The target is a VOC family protein from Capnocytophaga, possibly a single domain of it: MAININPFLQFNGNCRAAFEFYKNAFGGDFTMISTAEENALPIAENEKNLLVYIELPIGDIKLMGADMFPSMGDKLQLGNQNYVVINTTTQEEANKLFAVLSEGGTIETPIGEQYFGYYGSFTDKFGIGWMFLC

The starting binder is a nanobody of 122 residues: QVQLQESGGGLVQAGGSLRLSCAASGRTDSILRMGWFRQAPGKEREFVAAVIRIIGKTYNADSVKGRFTISRDNAKNTVSLQMNSLKPEDTAVYYCAANTGMTEYVPGEWYWGQGTQVTVSS

A model of the two together, with the target as the first chain:
């Protein structure tokens, strides 16, 4: 297939912390990471270490992310209409990842059996929505 | 290696428009951002505009916001700068610049064009 789709996640200054958290949960290495300072962007001094781009490959897709830059007029509004879905082969794998990724967040549906399958959902501690389906 | 070639500079009257283009060649798959800096005689080089290649997000310096628009064509590995409502203070050599992103283990690198002169007469 010539088309692929990857999640692009935006953050209010904590993109690096979020992606380190995701790397710890999913494993792997960042294949691209860059700061505003490394790109010589005309931002506020306290924004120089914020990320213009980061990616973490996971299976056949990559998580992509960036920080917003308020000094450039960026504004992030958090919403509840989007989730990233994690499919796992086993319930054991789902339980382990759910426990790690939901730490510090808000569990919406505890991981477990539903009439339509094994499911759970939460908003993580960085404001990103996740769903498990096994 | 990445090579950058600018075009489109010239002389224009105040209030006029110019469009700069920058073509990248070589190892272009490694480019994270492309954009423009400018340097007037006796002044430090200053940021003008940039685009993050993969996601298409753009940034503009306050001095050109609303007047300059950066755009990309990833298929042709080019970036363009549309400059409208030009003022004498926009007179400078405009440099195309590219930065490769870094990996966890390999630092990013800057590549620069030779520059193209833009002169805005009053």
């Amino acid at each position: 297939m010539a088309i692929n789709i990857n999640p692009f996640l935006q953050f209010n200054g904590n993109c690096r912390a979020a992606f380190e958290f995701y790397k710890n949960a999913f494993g792997g290495d960042f294949t691209m990471i860059s700061t505003a300072e490394e790109n010589a962007l005309p931002i506020a001094e306290n924004e120089k270490n914020l990320l213009v781009y980061i990616e973490l490959p996971i299976g056949d897709i990559k998580l992509m992310g960036a920080d917003m830059f308020p000094s450039m007029g960026d504004k992030l509004q958090l919403g509840n209409q989007n989730y990233v879905v994690i499919n796992t082969t086993t319930q054991e794998e789902a339980n382990k990842l759910f426990a790690v990724l939901s730490e510090g967040g808000t569990i919406e549906t505890p991981i477990g059996e539903q009439y339509f399958g094994y499911y759970g959902s939460f908003t993580d501690k960085f404001g990103i929505g996740w769903m498990f389906l096994c | 290696q990445v090579q950058l070639q600018e075009s489109g500079g010239g002389l224009v009257q105040a209030g006029g428009s110019l469009r700069l283009s920058c073509a990248a060649s070589g190892r272009t798959d490694s480019i994270l951002r492309m954009g423009w800096f400018r340097q007037a005689p006796g002044k430090e080089r200053e940021f003008v505009a940039a685009v993050i290649r993969i996601i298409g997000k753009t940034y503009n310096a306050d001095s050109v916001k609303g007047r300059f628009t950066i755009s990309r064509d990833n298929a042709k590995n080019t970036v363009s700068l549309q400059m409208n409502s030009l003022k004498p203070e926009d007179t400078a050599v405009y440099y195309c610049a590219a930065n490769t992103g870094m990996t966890e283990y390999v630092p990013g690198e800057w590549y620069w064009g030779q520059g193209t002169q833009v002169t805005v007469s009053s």

The site includes target strand residues F8, T31 to S34, V52 and Y53, helix residues K23, E38 and N39, and loop residues D29, F30, A40 to I43, F69, M72 and D74. Much of it is hydrophobic, with charged groups among the nonpolar ones. The nanobody reaches it with all three CDR loops and with framework residues F37 and F47. Numbering runs sequentially along each chain and follows no antibody scheme.

All structures and binding outcomes here are computed, and none is measured. Each trial mutates the working design, meaning the best nanobody so far, and is compared with it.

Trial 1 is Y59W, in CDR2, and there is reason to expect that it makes binding neither stronger nor weaker. The tyrosine rests against target L41, F69 and M72. Tryptophan keeps those partners, reaches target V52 and hydrogen bonds to target D74, while binder E104 settles against target D29. The patch evidently accommodates a larger ring, but extra contacts need not add up to a benefit. Y59 stays.

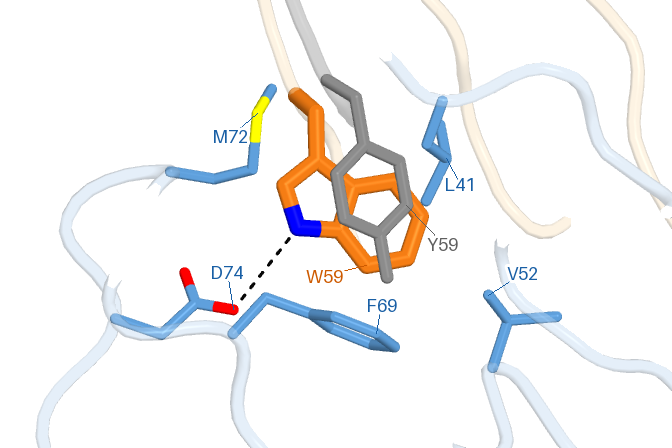
Y59W with target L41, V52, F69, M72 and D74, showing the old side chain in gray, the new one in orange and the target's residues in blue. These views use one predicted model apiece and draw its polar contacts as dashes; only those that persist from model to model count as bonds in the text.

Trial 2 makes I54Y, also in CDR2, and predicted affinity falls. The isoleucine lies against target Y53, whereas the tyrosine variant cannot be placed reliably on the target. A long, rigid ring may be too bulky here, though there are no dependable new contacts to confirm that.

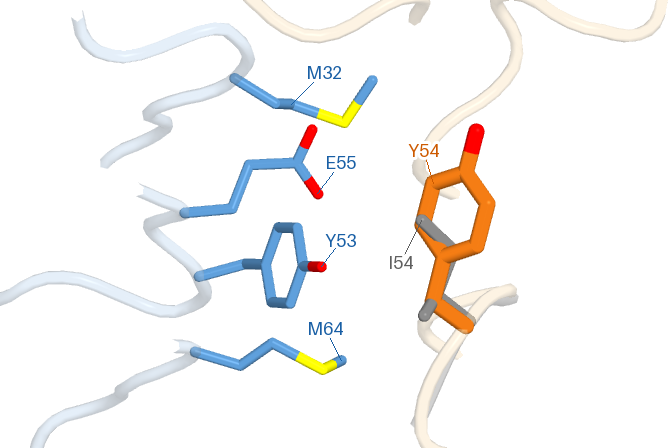
I54Y with target M32, Y53, E55 and M64.

Trial 3 combines L32M in CDR1 with I54V and I55L in CDR2, and the computed effect on binding is a large reduction. All three original residues touch target Y53, with binder L32 also meeting target M32 and binder I55 meeting target F8. The replacements are all hydrophobic, yet no convincing complex emerges. Shape probably matters in this cluster, although no single mutation can be blamed.

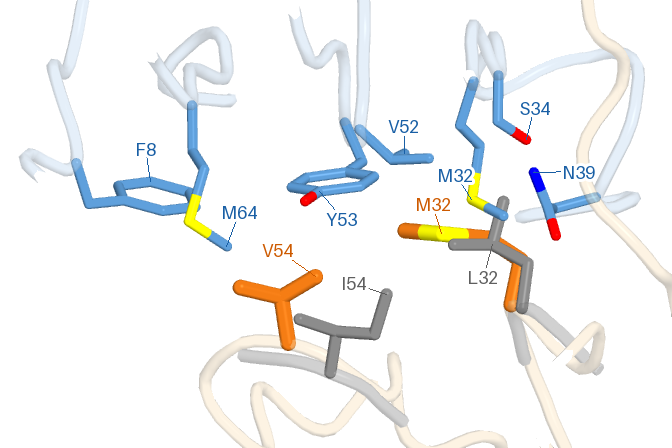
L32M and I54V with target F8, M32, S34, N39, V52, Y53 and M64.

Trial 4 tests E104P in CDR3, and the predicted verdict is a heavy loss. The glutamate forms a salt bridge with target K23, despite lying near the like charge of target D29. With proline, the binding arrangement becomes uncertain. Besides removing the charge, proline restricts the backbone and lacks an amide hydrogen, so it may distort this stretch of the loop.

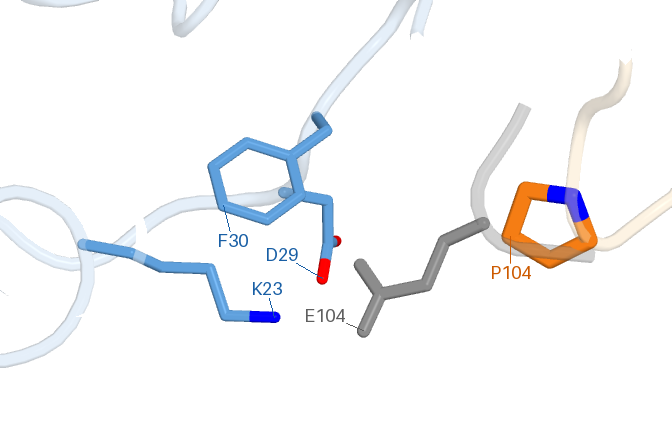
E104P, laid onto the working design's pose, with target K23, D29 and F30.

Trial 5 brings together R33D, I54T and Y59L, and in short, binding is likely much worse. Binder R33, in CDR1, lies against target N39, while I54 and Y59 cover hydrophobic surface. The variant reverses a charge, adds a polar group beside target Y53 and removes an aromatic ring. It has no trustworthy modelled position, and these effects cannot be separated.

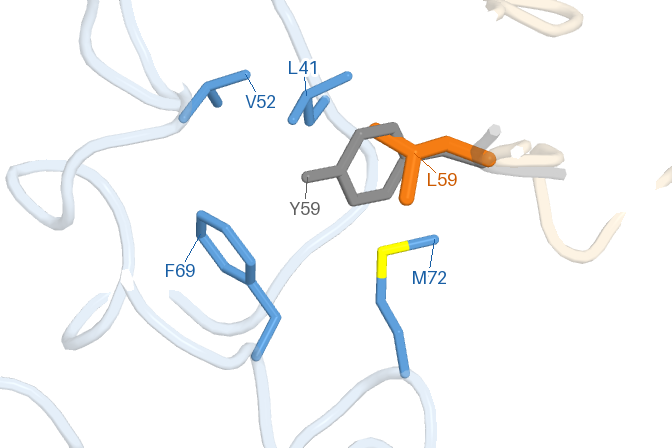
Y59L with target L41, V52, F69 and M72.

Trial 6 is I52L, in CDR2, which is expected to make binding far weaker. Binder I52 nestles against target V52, and the leucine variant finds no reliable fit. The two side chains have the same atoms but branch at different points, which suggests that this contact depends on precise shape. The working design is still the starting nanobody.

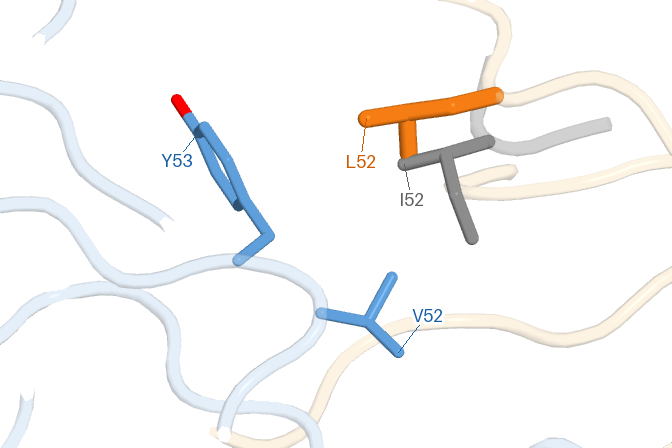
I52L with target V52 and Y53.

Trial 7 makes I54L, I55R and Y59R, and modelled affinity drops steeply. The original residues cover target F8, Y53, L41, F69 and M72, and the variant's contacts cannot be established. Placing two charged arginines against that largely nonpolar surface is plausibly costly, since they would have to shed water, but I54L may contribute too.

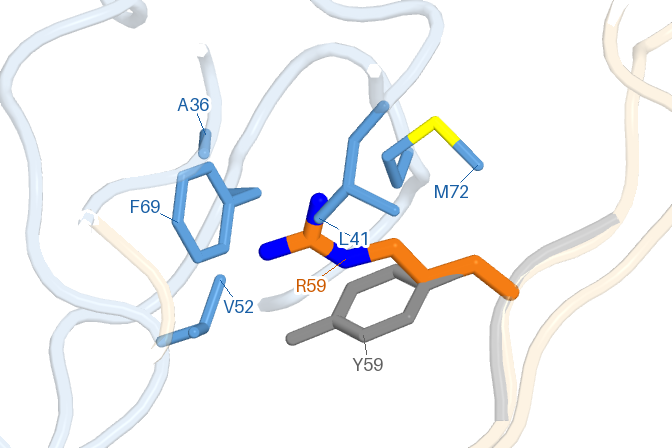
Y59R, laid onto the working design's pose, with target A36, L41, V52, F69 and M72.

Trial 8 makes Y105L in CDR3, and the predicted effect on binding is neutral. The tyrosine leans on target D29. Leucine has no lasting contact with the target, while neighboring binder E104 gains one with target F30. The ring therefore seems to contribute little, but with nothing gained, Y105 stays.

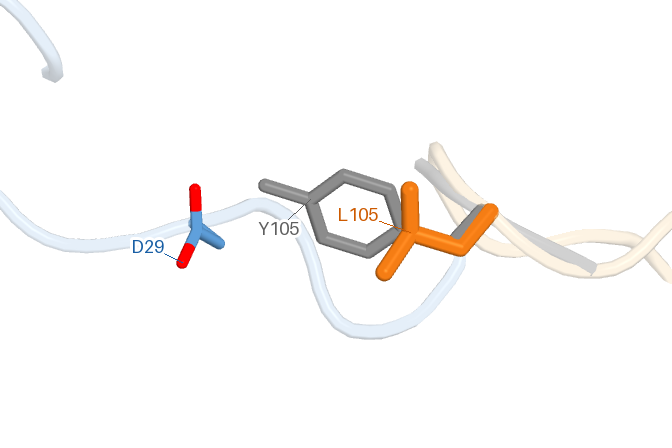
Y105L with target D29.

Trial 9 tests T103M in CDR3, and the computed verdict is a loss. Both threonine and methionine touch target T31. The difference appears next door, where binder E104 loses its salt bridge to target K23 and moves away from target D29. The longer, unbranched side chain may shift the loop, though the lost bridge need not be the cause of the decline.

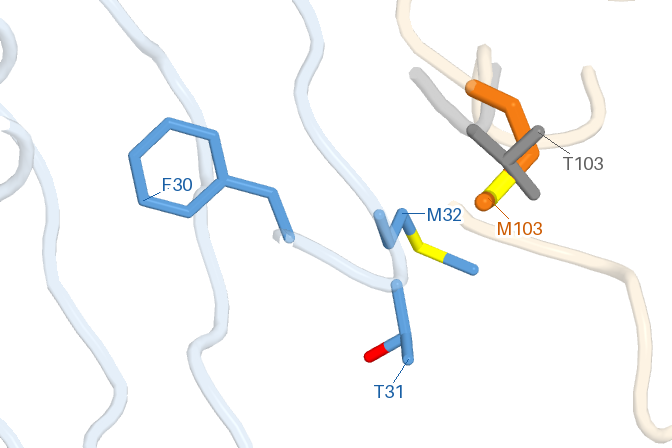
T103M with target F30, T31 and M32.

Trial 10 is I52V, and the forecast is much worse binding. Valine keeps isoleucine's branching but is one carbon shorter, which may leave a gap against target V52. The complex again cannot be modelled with confidence. Taken with I52L, this suggests that both the length and the branching of isoleucine count.

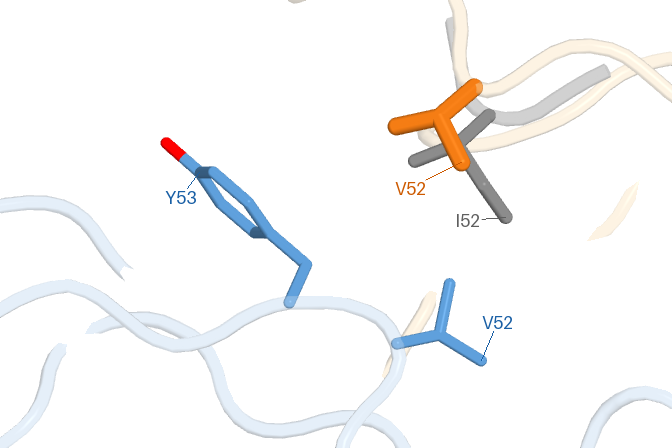
I52V with target V52 and Y53.

Trial 11 combines R33T, I52W and I55P, and there is reason to expect weaker binding. The original side chains meet target N39, V52, F8 and Y53, and the variant has no well-defined placement. Tryptophan at the sensitive position 52 is a natural suspect, but the other two mutations could share responsibility.

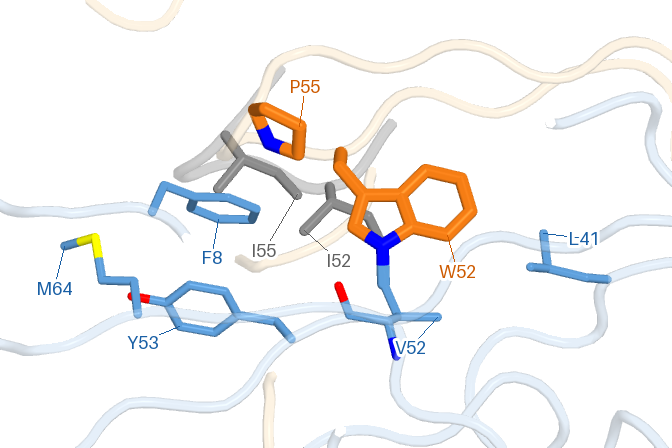
I52W and I55P with target F8, L41, V52, Y53 and M64.

Trial 12 makes Y59F, and predicted affinity rises. Phenylalanine touches the same target residues as tyrosine, L41, F69 and M72, and binder E104 gains contacts with target D29 and F30. Removing the hydroxyl may suit this greasy patch by sparing the cost of burying a polar group. The ring's unchanged partners do not settle the explanation. Y59F enters the working design.

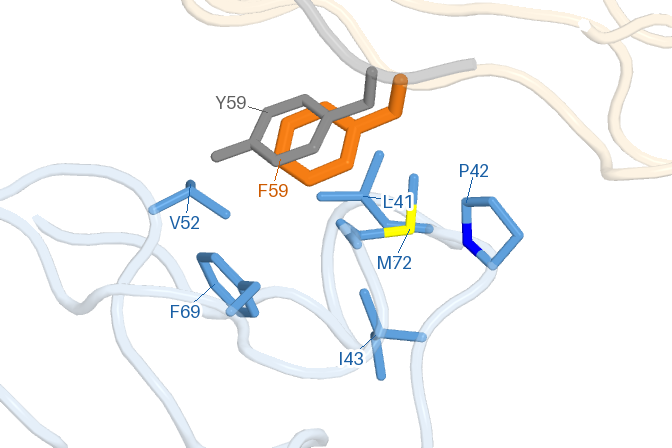
Y59F with target L41, P42, I43, V52, F69 and M72.

Trial 13 is K57N, in CDR2, and its modelled effect on binding is a large reduction. The lysine forms a salt bridge with target D74. Asparagine is shorter and uncharged, and the variant has no dependable binding arrangement. That charge pair probably helps anchor CDR2, so K57 stays.

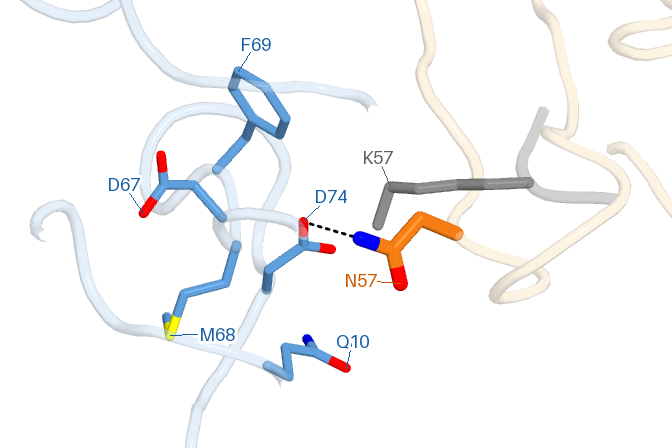
K57N with target Q10, D67, M68, F69 and D74.

Trial 14 tests E104W, and the predicted verdict is a severe loss. In the working design, the glutamate pairs with target K23, lies against target D29 and F30, and hydrogen bonds to the F30 backbone. With tryptophan, the nanobody's position becomes doubtful. A bulky ring may simply not fit this polar corner.

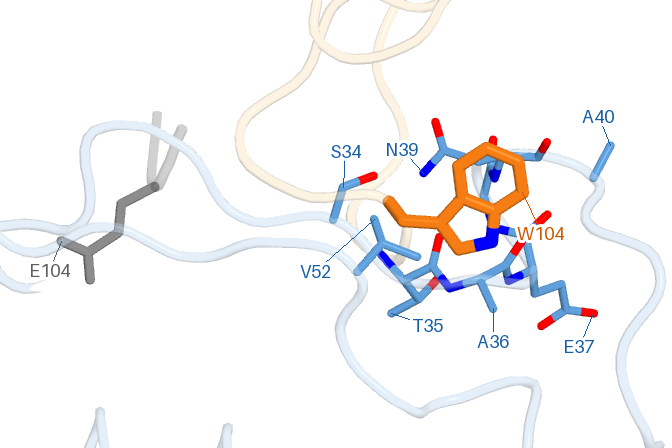
E104W, laid onto the working design's pose, with target S34, T35, A36, E37, E38, N39, A40 and V52.

Trial 15 is R33S, and in brief, binding is likely better. The arginine now lies along target N39 and hydrogen bonds to its backbone. Serine also hydrogen bonds to N39, using a much smaller side chain. Meanwhile, binder L32 gains contact with target S34, and binder M102 with target E38, suggesting that the loops can settle closer. R33S joins Y59F in the working design.

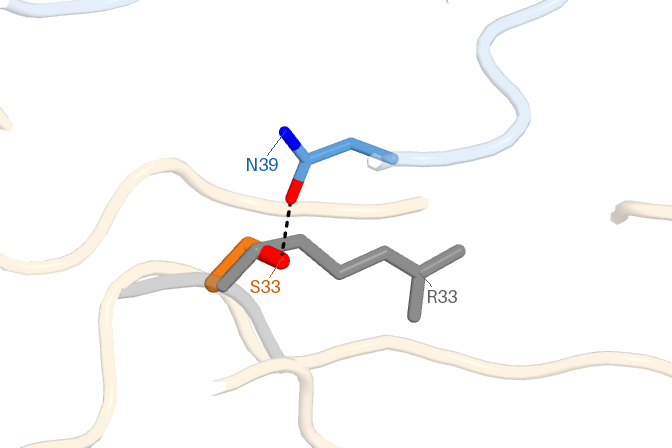
R33S with target N39.

Trial 16 combines L32V, I54P and M102S, which together are expected to make binding stronger. Valine keeps leucine's contacts with target M32, S34 and Y53. Proline still touches target Y53 but gives up isoleucine's contact with target M32. In CDR3, serine loses methionine's packing on target I33 and E38, yet preserves the backbone-to-backbone hydrogen bond with I33. Binder N99 also comes to rest against target N39.

Smaller side chains may allow a closer fit, and proline may stiffen CDR2, but the credit belongs to the combination. All three mutations are carried forward.

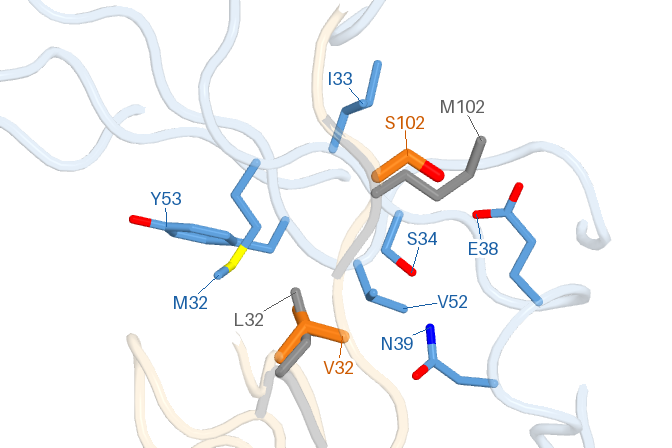
L32V and M102S with target M32, I33, S34, E38, N39, V52 and Y53.

Trial 17 makes I52L, G101S and E104R, and computed affinity falls sharply. Leucine still meets target V52. In CDR3, where G101 only grazes target M32 and I33, serine packs against M32 and hydrogen bonds to the I33 backbone. Arginine loses the glutamate's contacts with target D29 and F30 and replaces the salt bridge with a like charge near target K23.

Binder S33 and F59 gain contacts, but binder V32 loses target M32 and Y53, and binder I55 loses Y53 too. Charge repulsion and a loosened hydrophobic cluster are both plausible causes, and I52L alone was already unfavorable in the starting design.

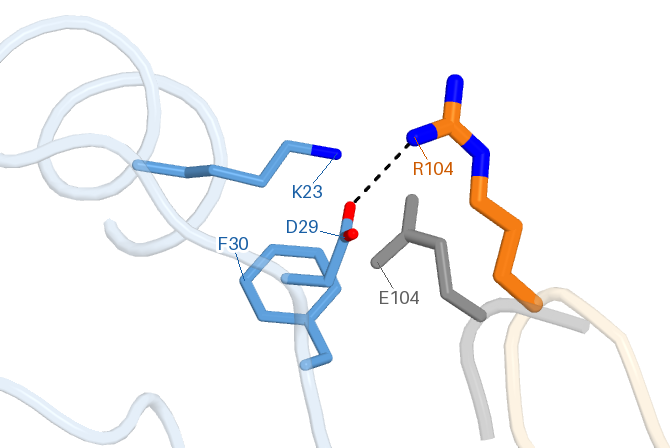
E104R with target K23, D29 and F30.

Trial 18 combines I31M in CDR1 with E104T and Y105N, and the predicted effect on binding is neutral. Binder residue 31 only brushes target M32, before and after. Threonine gives up the glutamate's salt bridge and hydrogen bonds, asparagine loses the tyrosine's faint contact with target D29, and binder N99 stops packing against target N39.

The contacts do not explain why so little changes. The result does suggest that the K23 salt bridge is dispensable in this setting, and that the earlier losses at position 104 owe something to the residues introduced. The working design is unchanged.

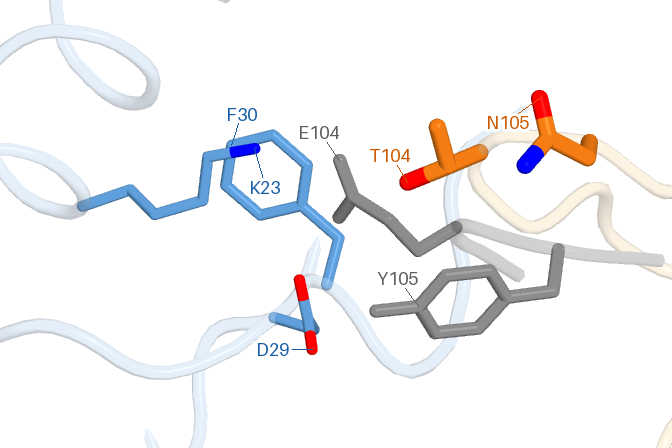
E104T and Y105N with target K23, D29 and F30.

The best design overall comes from trial 16 and carries L32V, R33S, I54P, Y59F and M102S. It is predicted to bind far better than the starting nanobody, and its interface is modelled with confidence.

Its sequence is: QVQLQESGGGLVQAGGSLRLSCAASGRTDSIVSMGWFRQAPGKEREFVAAVIRPIGKTFNADSVKGRFTISRDNAKNTVSLQMNSLKPEDTAVYYCAANTGSTEYVPGEWYWGQGTQVTVSS

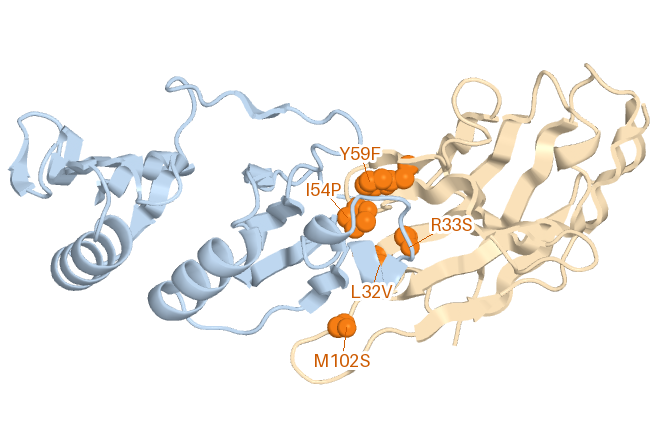
The whole final complex, with the target in pale blue, the binder in pale orange and the side chains that differ from the start as orange spheres.

For this target, the predictions favor a closely fitted hydrophobic center. Binder V32, P54 and I55 gather around target Y53, and binder I52 meets target V52, where even leucine or valine is a poor substitute. Position 59 does best with phenylalanine against target L41, F69 and M72, with tyrosine and tryptophan tolerated. Framework F37 and F47 cover target A40 to P42, and binder W110 touches target N39, though these three were never varied.

Around that center, the predictions favor lysine at binder position 57 for target D74, a small hydrogen-bonding residue at 33 for target N39, and threonine over methionine at 103. Position 102 holds a backbone hydrogen bond to target I33 and can be as small as serine. Glutamate at 104 suits target K23, although threonine is tolerated in one combination, and positions 31 and 105 appear permissive.

The changes to avoid, by these predictions, are reshaping binder I52, losing K57, and placing tyrosine at 54 or proline or tryptophan at 104. Arginine against the hydrophobic patch or beside target K23 is also suspect, though it was tried only alongside other mutations. Throughout, the predictions favor compact side chains that fit over larger ones that merely touch more of the target.